Biochemist: What is the target, and what is the starting design?

Structural biologist: The target is an acetoin catabolism regulatory protein from Gammaproteobacteria, possibly just one domain of it.

Target sequence: MPGSLWDSRPCALFILDESACILSRCGDPQTLAQLAELGFLDGSYCAESIIGSCALSLASMLGQPVKTTGEQHFKQALHGWSFSSTPVFDNHGRLFGSISLCCLIEQQASSDLSLTLAIAREVGQLAVDRQPAGRI

Starting binder: SNDELIRLLVRATRKFGANGFSDEILIQQYRLYLEHERELAAAAGADRDALRARFRREMQRIGAQ

This 65-residue minibinder has three helices and at first no well-defined placement on the target. All structures and binding changes here come from computer predictions, not measurements.

Biochemist: What does L8→N/L9→Y/F16→W do, in the binder's first helix and the following loop?

Structural biologist: The old residues have no reliable contacts, and the variant is a poorer predicted binder than the start. It doesn't settle either, so no contact explains the drop.

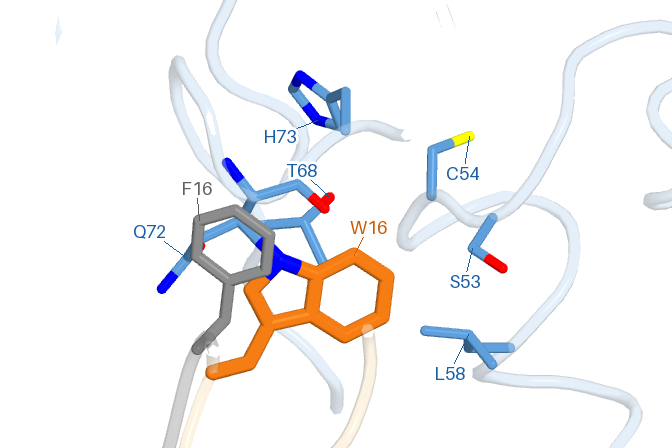
F16→W near target S53, C54 and L58, with the old binder overlaid on the new pose; in close-ups the old side chain is gray, the new one orange and target residues blue. The close-ups each come from a single predicted structure, whose polar contacts are dashed; the text follows the consensus of the predictions, so the two can differ.

Biochemist: And L5→I/T13→N/Q60→W, in the first and third helices?

Structural biologist: Again there are no defined contacts beforehand. Computed binding goes down, and the placement stays uncertain.

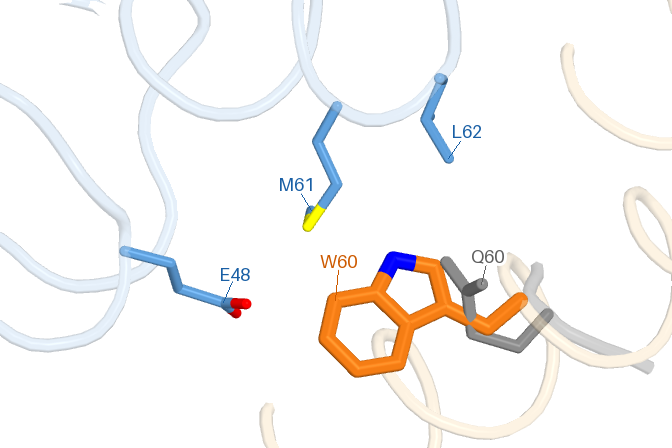
Q60→W near target E48, M61 and L62, with the old binder overlaid on the new pose.

Biochemist: What about K15→L/F16→I/E37→I, in the loop and second helix?

Structural biologist: None of these has a known partner yet. The calculation disfavors the variant, which still finds no definite site despite the added hydrophobicity.

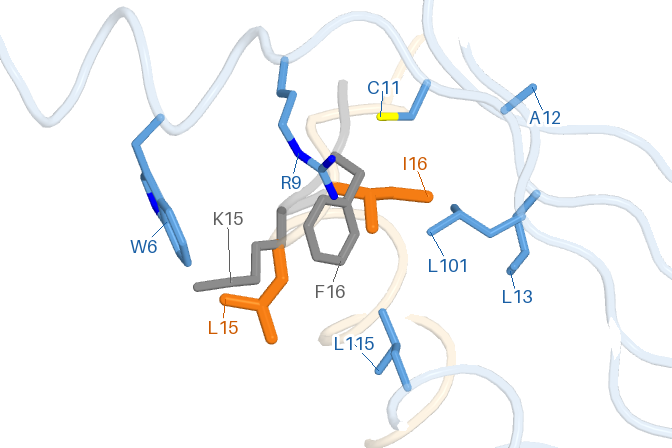
F16→I and K15→L near target W6, L13 and L115, with the old binder overlaid on the new pose.

Biochemist: How about G17→A/E37→K/A44→S?

Structural biologist: G17 and A44 are loop residues, and like E37 they have no established contacts. This is a far better predicted binder and becomes the best design so far. It now has a defined pose, with A17 against target W6 and K37 forming a salt bridge to target E18, while S44 has no consistent partner. Alanine may stiffen the loop, and lysine suits an acidic neighbor that glutamate would repel, but the changes' contributions can't be separated.

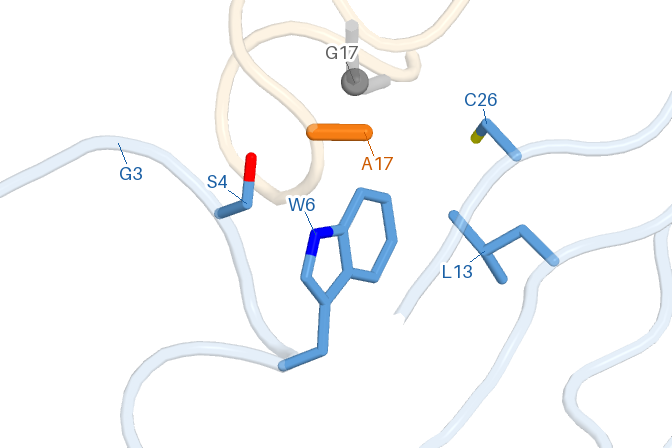
G17→A with target G3, S4, W6, L13 and C26.

Biochemist: Carrying those three forward, what does L9→V/R11→M/F16→V do?

Structural biologist: Binder L9 rests on target I15 and V123, and R11 on target L126, near the like-charged R130. Binder F16 lies against target L115 and I119, with a backbone hydrogen bond to target L5. Computed binding falls sharply. The replacements keep similar neighbors, but the backbone bond moves to A17, which leaves target W6. The smaller valines may fill the hydrophobic surface less well.

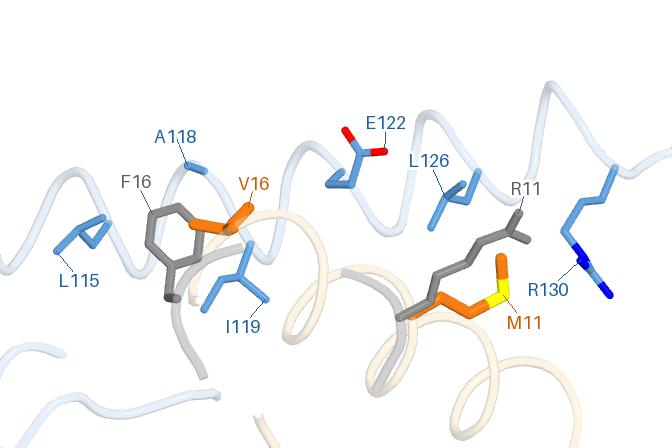
F16→V and R11→M with target L115, I119 and L126, with the old binder overlaid on the new pose.

Biochemist: And L9→F/Y30→L/R56→A?

Structural biologist: Besides L9's contacts, binder Y30 touches target F96, and R56 target G43. The variant is strongly disfavored by the calculation. F9 trades target V123 for F96, L30 moves to target L23, and A56 only grazes the surface. Binder L8 and T13 also lose contacts, so the bulkier ring may be displacing the first helix.

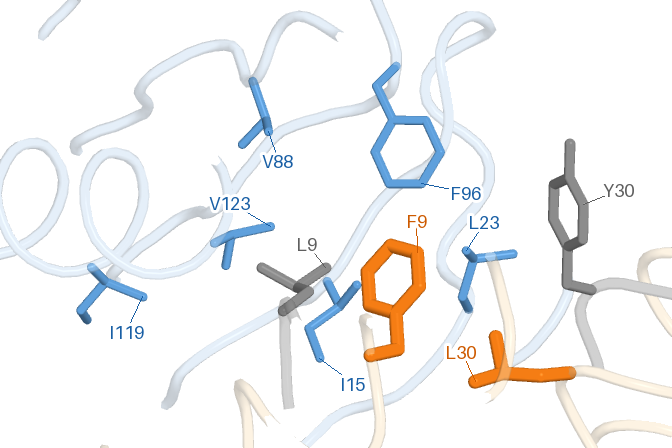
L9→F and Y30→L with target I15, L23, F96 and V123.

Biochemist: What happens with E4→Q/R11→Q/K37→L?

Structural biologist: Binder E4 brushes target R130, R11 lies on target L126, and K37 pairs with target E18. A much weaker binder is expected, and the pose becomes undefined. Leucine can't form the salt bridge, which is a plausible cause, though not an isolated one.

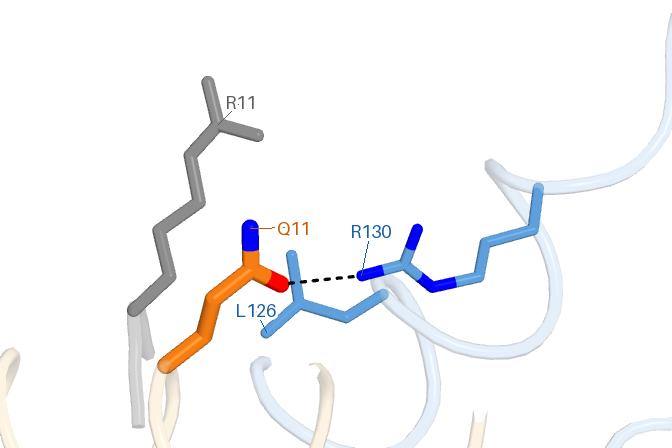
R11→Q with target L126 and R130.

Biochemist: What about T13→R/A17→R/Q60→L?

Structural biologist: Those binder residues touch target I119, W6 and L41, respectively. Computed binding drops steeply, and no reliable placement remains. Long, charged arginines probably fit badly where small residues meet hydrophobic ones.

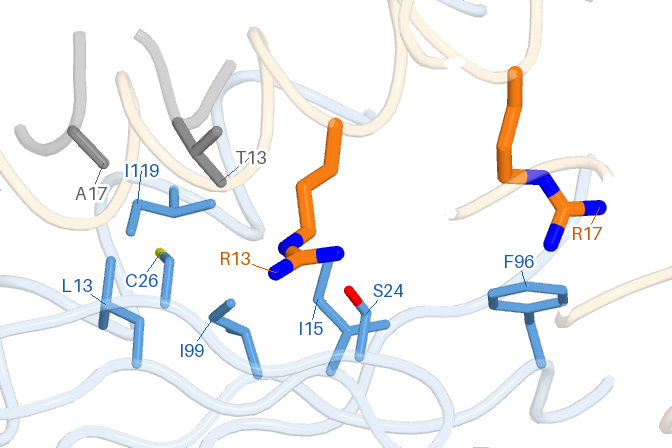
A17→R and T13→R near target L13, C26 and I119, with the variant overlaid on the earlier pose.

Biochemist: How does I6→V/L9→M/G63→A fare?

Structural biologist: Binder I6 sits on target F96, L9 bridges target I15 and V123, and G63 skims target D42. This is a far poorer predicted binder. A63 still skims D42, but V6 and M9 have no lasting contacts, and binder L26 leaves target I15. Shape seems to matter here as well as hydrophobicity.

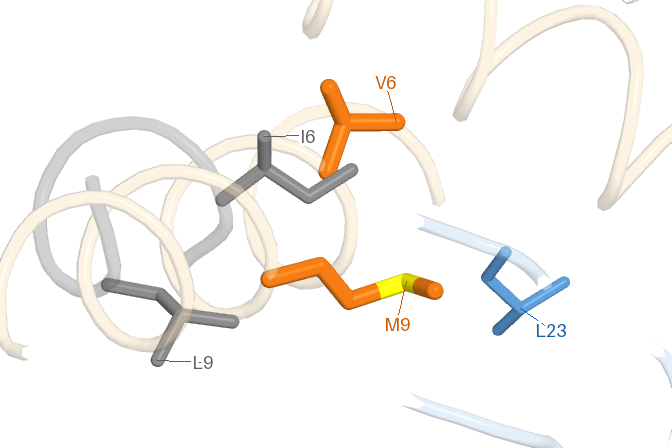
L9→M and I6→V with target L23, with the old binder overlaid on the new pose.

Biochemist: And R11→W/F16→I/F21→H?

Structural biologist: R11 touches target L126, and F16 target L115 and I119. Binder F21, also in the loop, covers target L13, I15 and S24 through C26. The calculation heavily disfavors the variant. W11 stays on L126, but the pose shifts, I16 moves toward target L13 and I15, and H21 hardly reaches the target. Replacing both phenylalanines may undo the loop's fit.

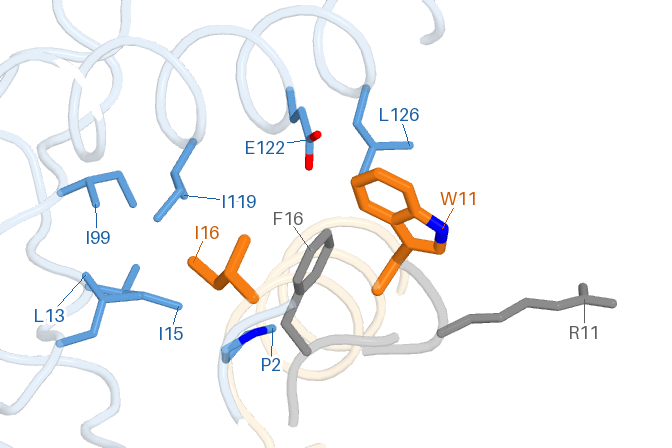
F16→I and R11→W with target L13, I15, I119 and L126, with the old binder overlaid on the new pose.

Biochemist: What does N2→D/Y33→K/H36→F do?

Structural biologist: Binder N2 touches target F96, and H36 is just within reach of target Y45. Binder Y33 hydrogen-bonds to target D17 and lies against C21, L23 and Y45. Computed binding goes far down. With no dependable pose left, I can't tell which change is responsible.

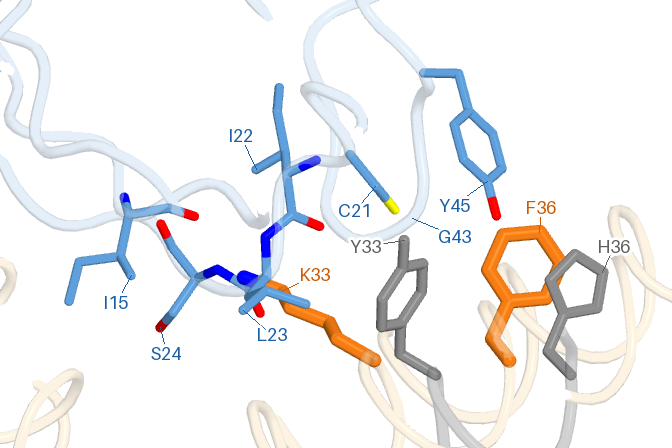
Y33→K and H36→F near target C21, L23 and Y45, with the variant overlaid on the earlier pose.

Biochemist: And N2→S/Q29→G/R52→H?

Structural biologist: N2 meets target F96, and R52 has no regular partner. Binder Q29 hydrogen-bonds to target S24, D42 and the L23 backbone. The variant is expected to be a much weaker binder, and its placement is unresolved. Glycine removes those side-chain bonds and may destabilize the second helix.

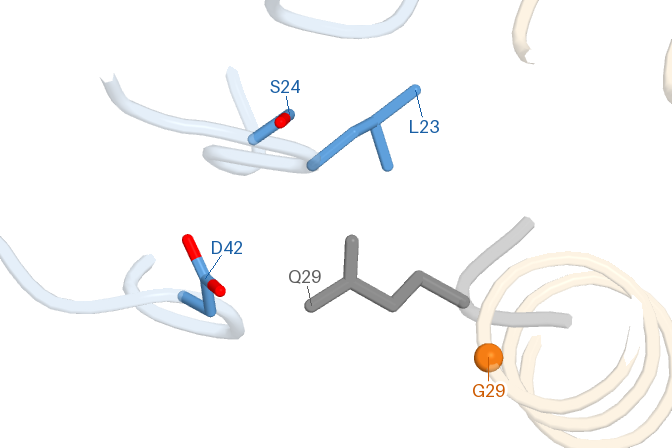
Q29→G with target L23, S24 and D42.

Biochemist: What about F21→Q/Q29→K/Q60→Y?

Structural biologist: F21 covers the patch around target I15, Q29 makes those hydrogen bonds, and Q60 touches target L41. Computed binding is about unchanged, so the variant isn't kept. Q21 and Y60 make no steady contact, but in a shifted pose K29 keeps the bonds to target L23 and S24 and forms a salt bridge with D42. That, and binder F16 reaching target E122 and V123, may offset the lost ring.

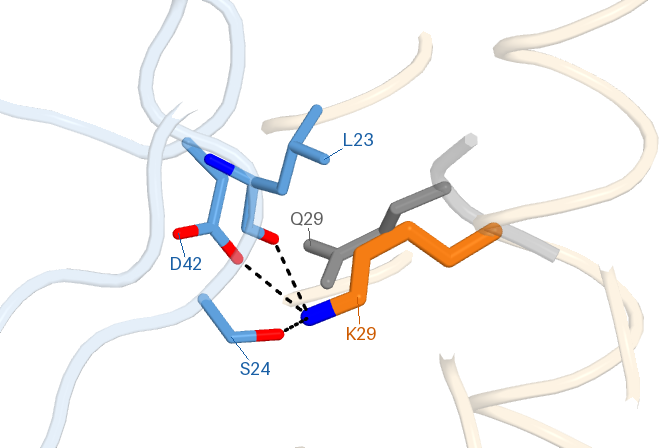
Q29→K with target L23, S24 and D42.

Biochemist: How about R11→E/R14→N/K37→V?

Structural biologist: R11 is on target L126, R14 has no stable partner, and K37 pairs with target E18. The result is a far poorer predicted binder, in a different pose. E11 gains no salt bridge to target R130, N14 grazes target S4, and V37 ends up loosely beside target F89 and D90. Again, losing the lysine may help dislodge the binder.

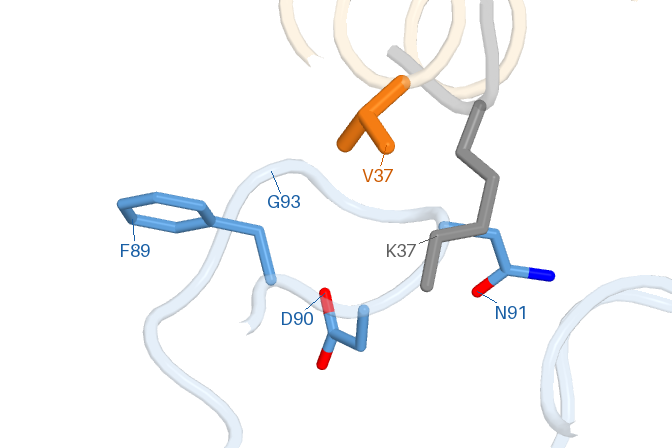
K37→V with target F89, D90, N91 and G93, with the old binder overlaid on the new pose.

Biochemist: And L8→Q/Y33→H/R56→I?

Structural biologist: Binder L8 lies along target L126, A127 and R130, Y33 bonds to target D17, and R56 touches target G43. The calculation is essentially indifferent, so the best design so far stands. Q8 keeps only L126, and I56 stays on G43. H33 retains the tyrosine's contacts and adds a hydrogen bond to target Y45, while K37 gains target D17 and S19. These polar gains may balance the lost packing.

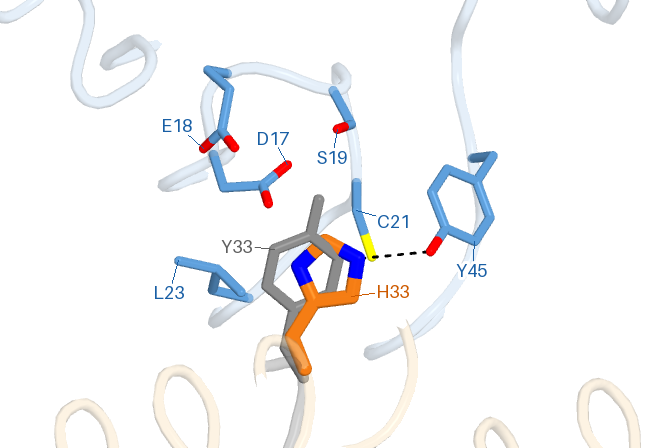
Y33→H with target D17, C21, L23 and Y45.

Biochemist: What does L8→S/R11→W/Q60→Y do?

Structural biologist: L8 and R11 share target L126, and Q60 touches target L41. Computed binding holds about level, and nothing is carried forward. S8 keeps L126 and hydrogen-bonds to target R130, W11 moves onto target E122, and Y60 has no regular contact. Tryptophan is tolerated here, which points toward the loop changes in the earlier R11→W variant.

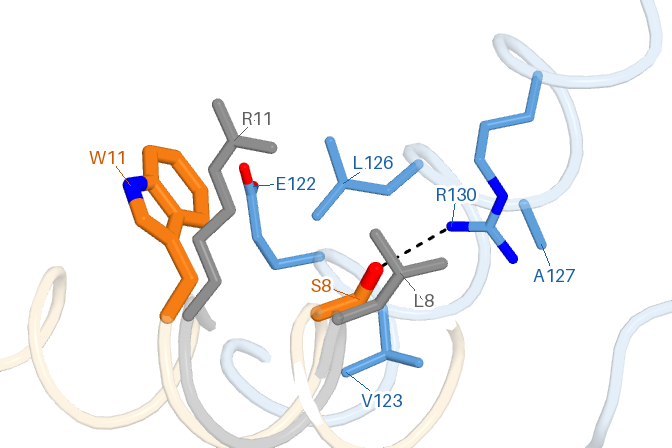
L8→S and R11→W with target E122, L126 and R130.

Biochemist: And I6→F/F21→A/Q60→Y?

Structural biologist: I6 touches target F96, F21 the I15 patch, and Q60 target L41. The variant is strongly disfavored by the calculation. F6 spreads onto target I15, L23 and S24, but A21 and Y60 lack steady partners, and binder A12, T13 and A18 lose contacts. Since Y60 is tolerated elsewhere, the new ring or the emptied space at 21 is the likelier cause.

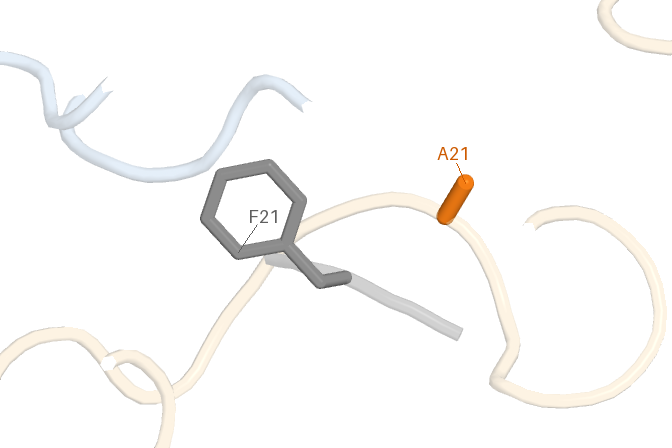
F21→A, with the old binder overlaid on the new pose and no target residue close enough to draw.

Biochemist: What about N2→E/L9→W/A18→Q?

Structural biologist: N2 meets target F96, and L9 target I15 and V123. Binder A18 nestles against target G3, with backbone bonds to G3 and S4. A weaker binder is expected. The pose shifts, E2 loses contact, W9 leaves V123 for target L23 and F96, and Q18 loses the backbone bonds. Both larger side chains may be too bulky for the original fit.

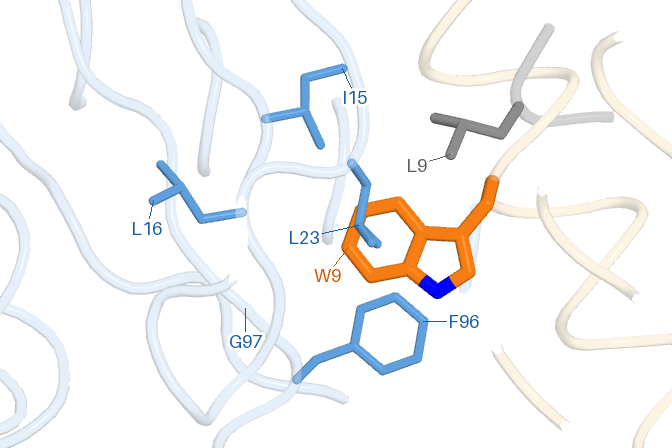
L9→W with target I15, L23 and F96, with the old binder overlaid on the new pose.

Biochemist: And L5→F/Y30→H/Y33→K?

Structural biologist: Binder L5 touches target D90 and F96, Y30 also touches F96, and Y33 hydrogen-bonds to target D17. Computed binding goes up, making this the best design so far. F5 additionally reaches target V88, F89 and V123, and H30 adds target L23. K33 keeps the tyrosine's packing and forms a salt bridge with D17. Fuller hydrophobic coverage and charge pairing probably help, though no change is isolated. Y33→K also appeared in a strongly disfavored variant, so its companions evidently matter.

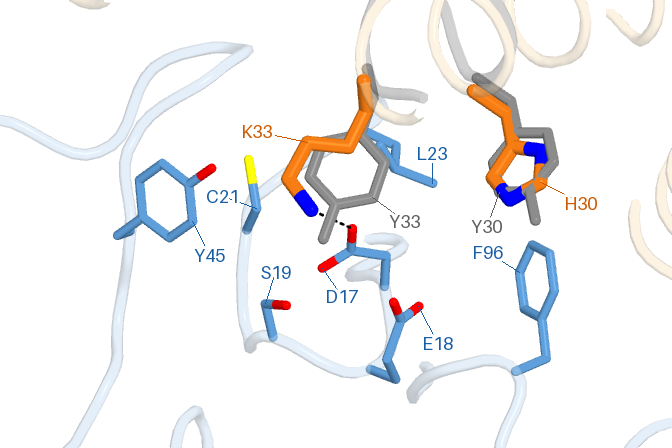
Y33→K and Y30→H with target D17, C21, L23, Y45 and F96.

Biochemist: Which design comes out best overall?

Structural biologist: That one, carrying L5→F/G17→A/Y30→H/Y33→K/E37→K/A44→S. It is a far better predicted binder than the start, with a confidently modelled interface.

Final binder: SNDEFIRLLVRATRKFAANGFSDEILIQQHRLKLEHKRELAAASGADRDALRARFRREMQRIGAQ

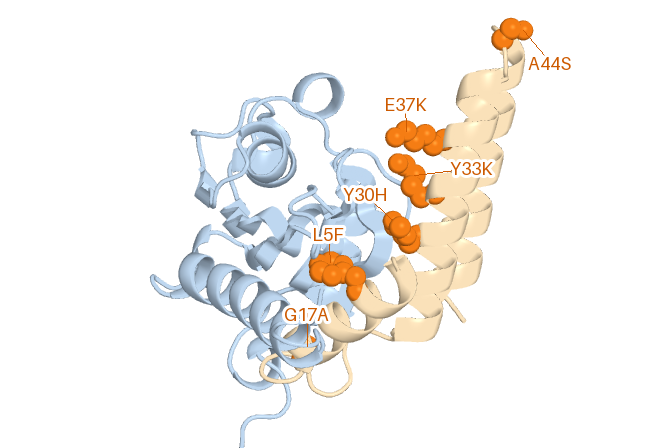
The final complex, with the target pale blue, the binder pale orange and side chains differing from the start as orange spheres.

Biochemist: So what does this target want from a binder?

Structural biologist: The predictions favor well-fitted hydrophobic residues on the first helix: binder F5, I6 and L9 over target F96, with F5 and L9 reaching V123. Every replacement of L9 came in a disfavored variant, whereas positions 8 and 11 tolerate some variety.

In the loop, they favor F16 against target L115 and I119, and small residues at 17 and 18 beside target W6 and G3. Binder F21 covers the target's I15 patch, and its loss was tolerated only alongside Q29→K in a shifted pose.

On the second helix, they favor a hydrogen-bond donor at 29 for target D42 and the L23 backbone, H30 against target L23 and F96, and lysines at 33 and 37 for target D17 and E18. The third helix adds packing around target L41 to G43, through binder F55, M59 and Q60.

The calculation argues against arginines at 13 and 17, glycine at 29, aliphatic replacements at 16 and hydrophobic residues at 37. Because the changes came in groups, each of these preferences remains an inference.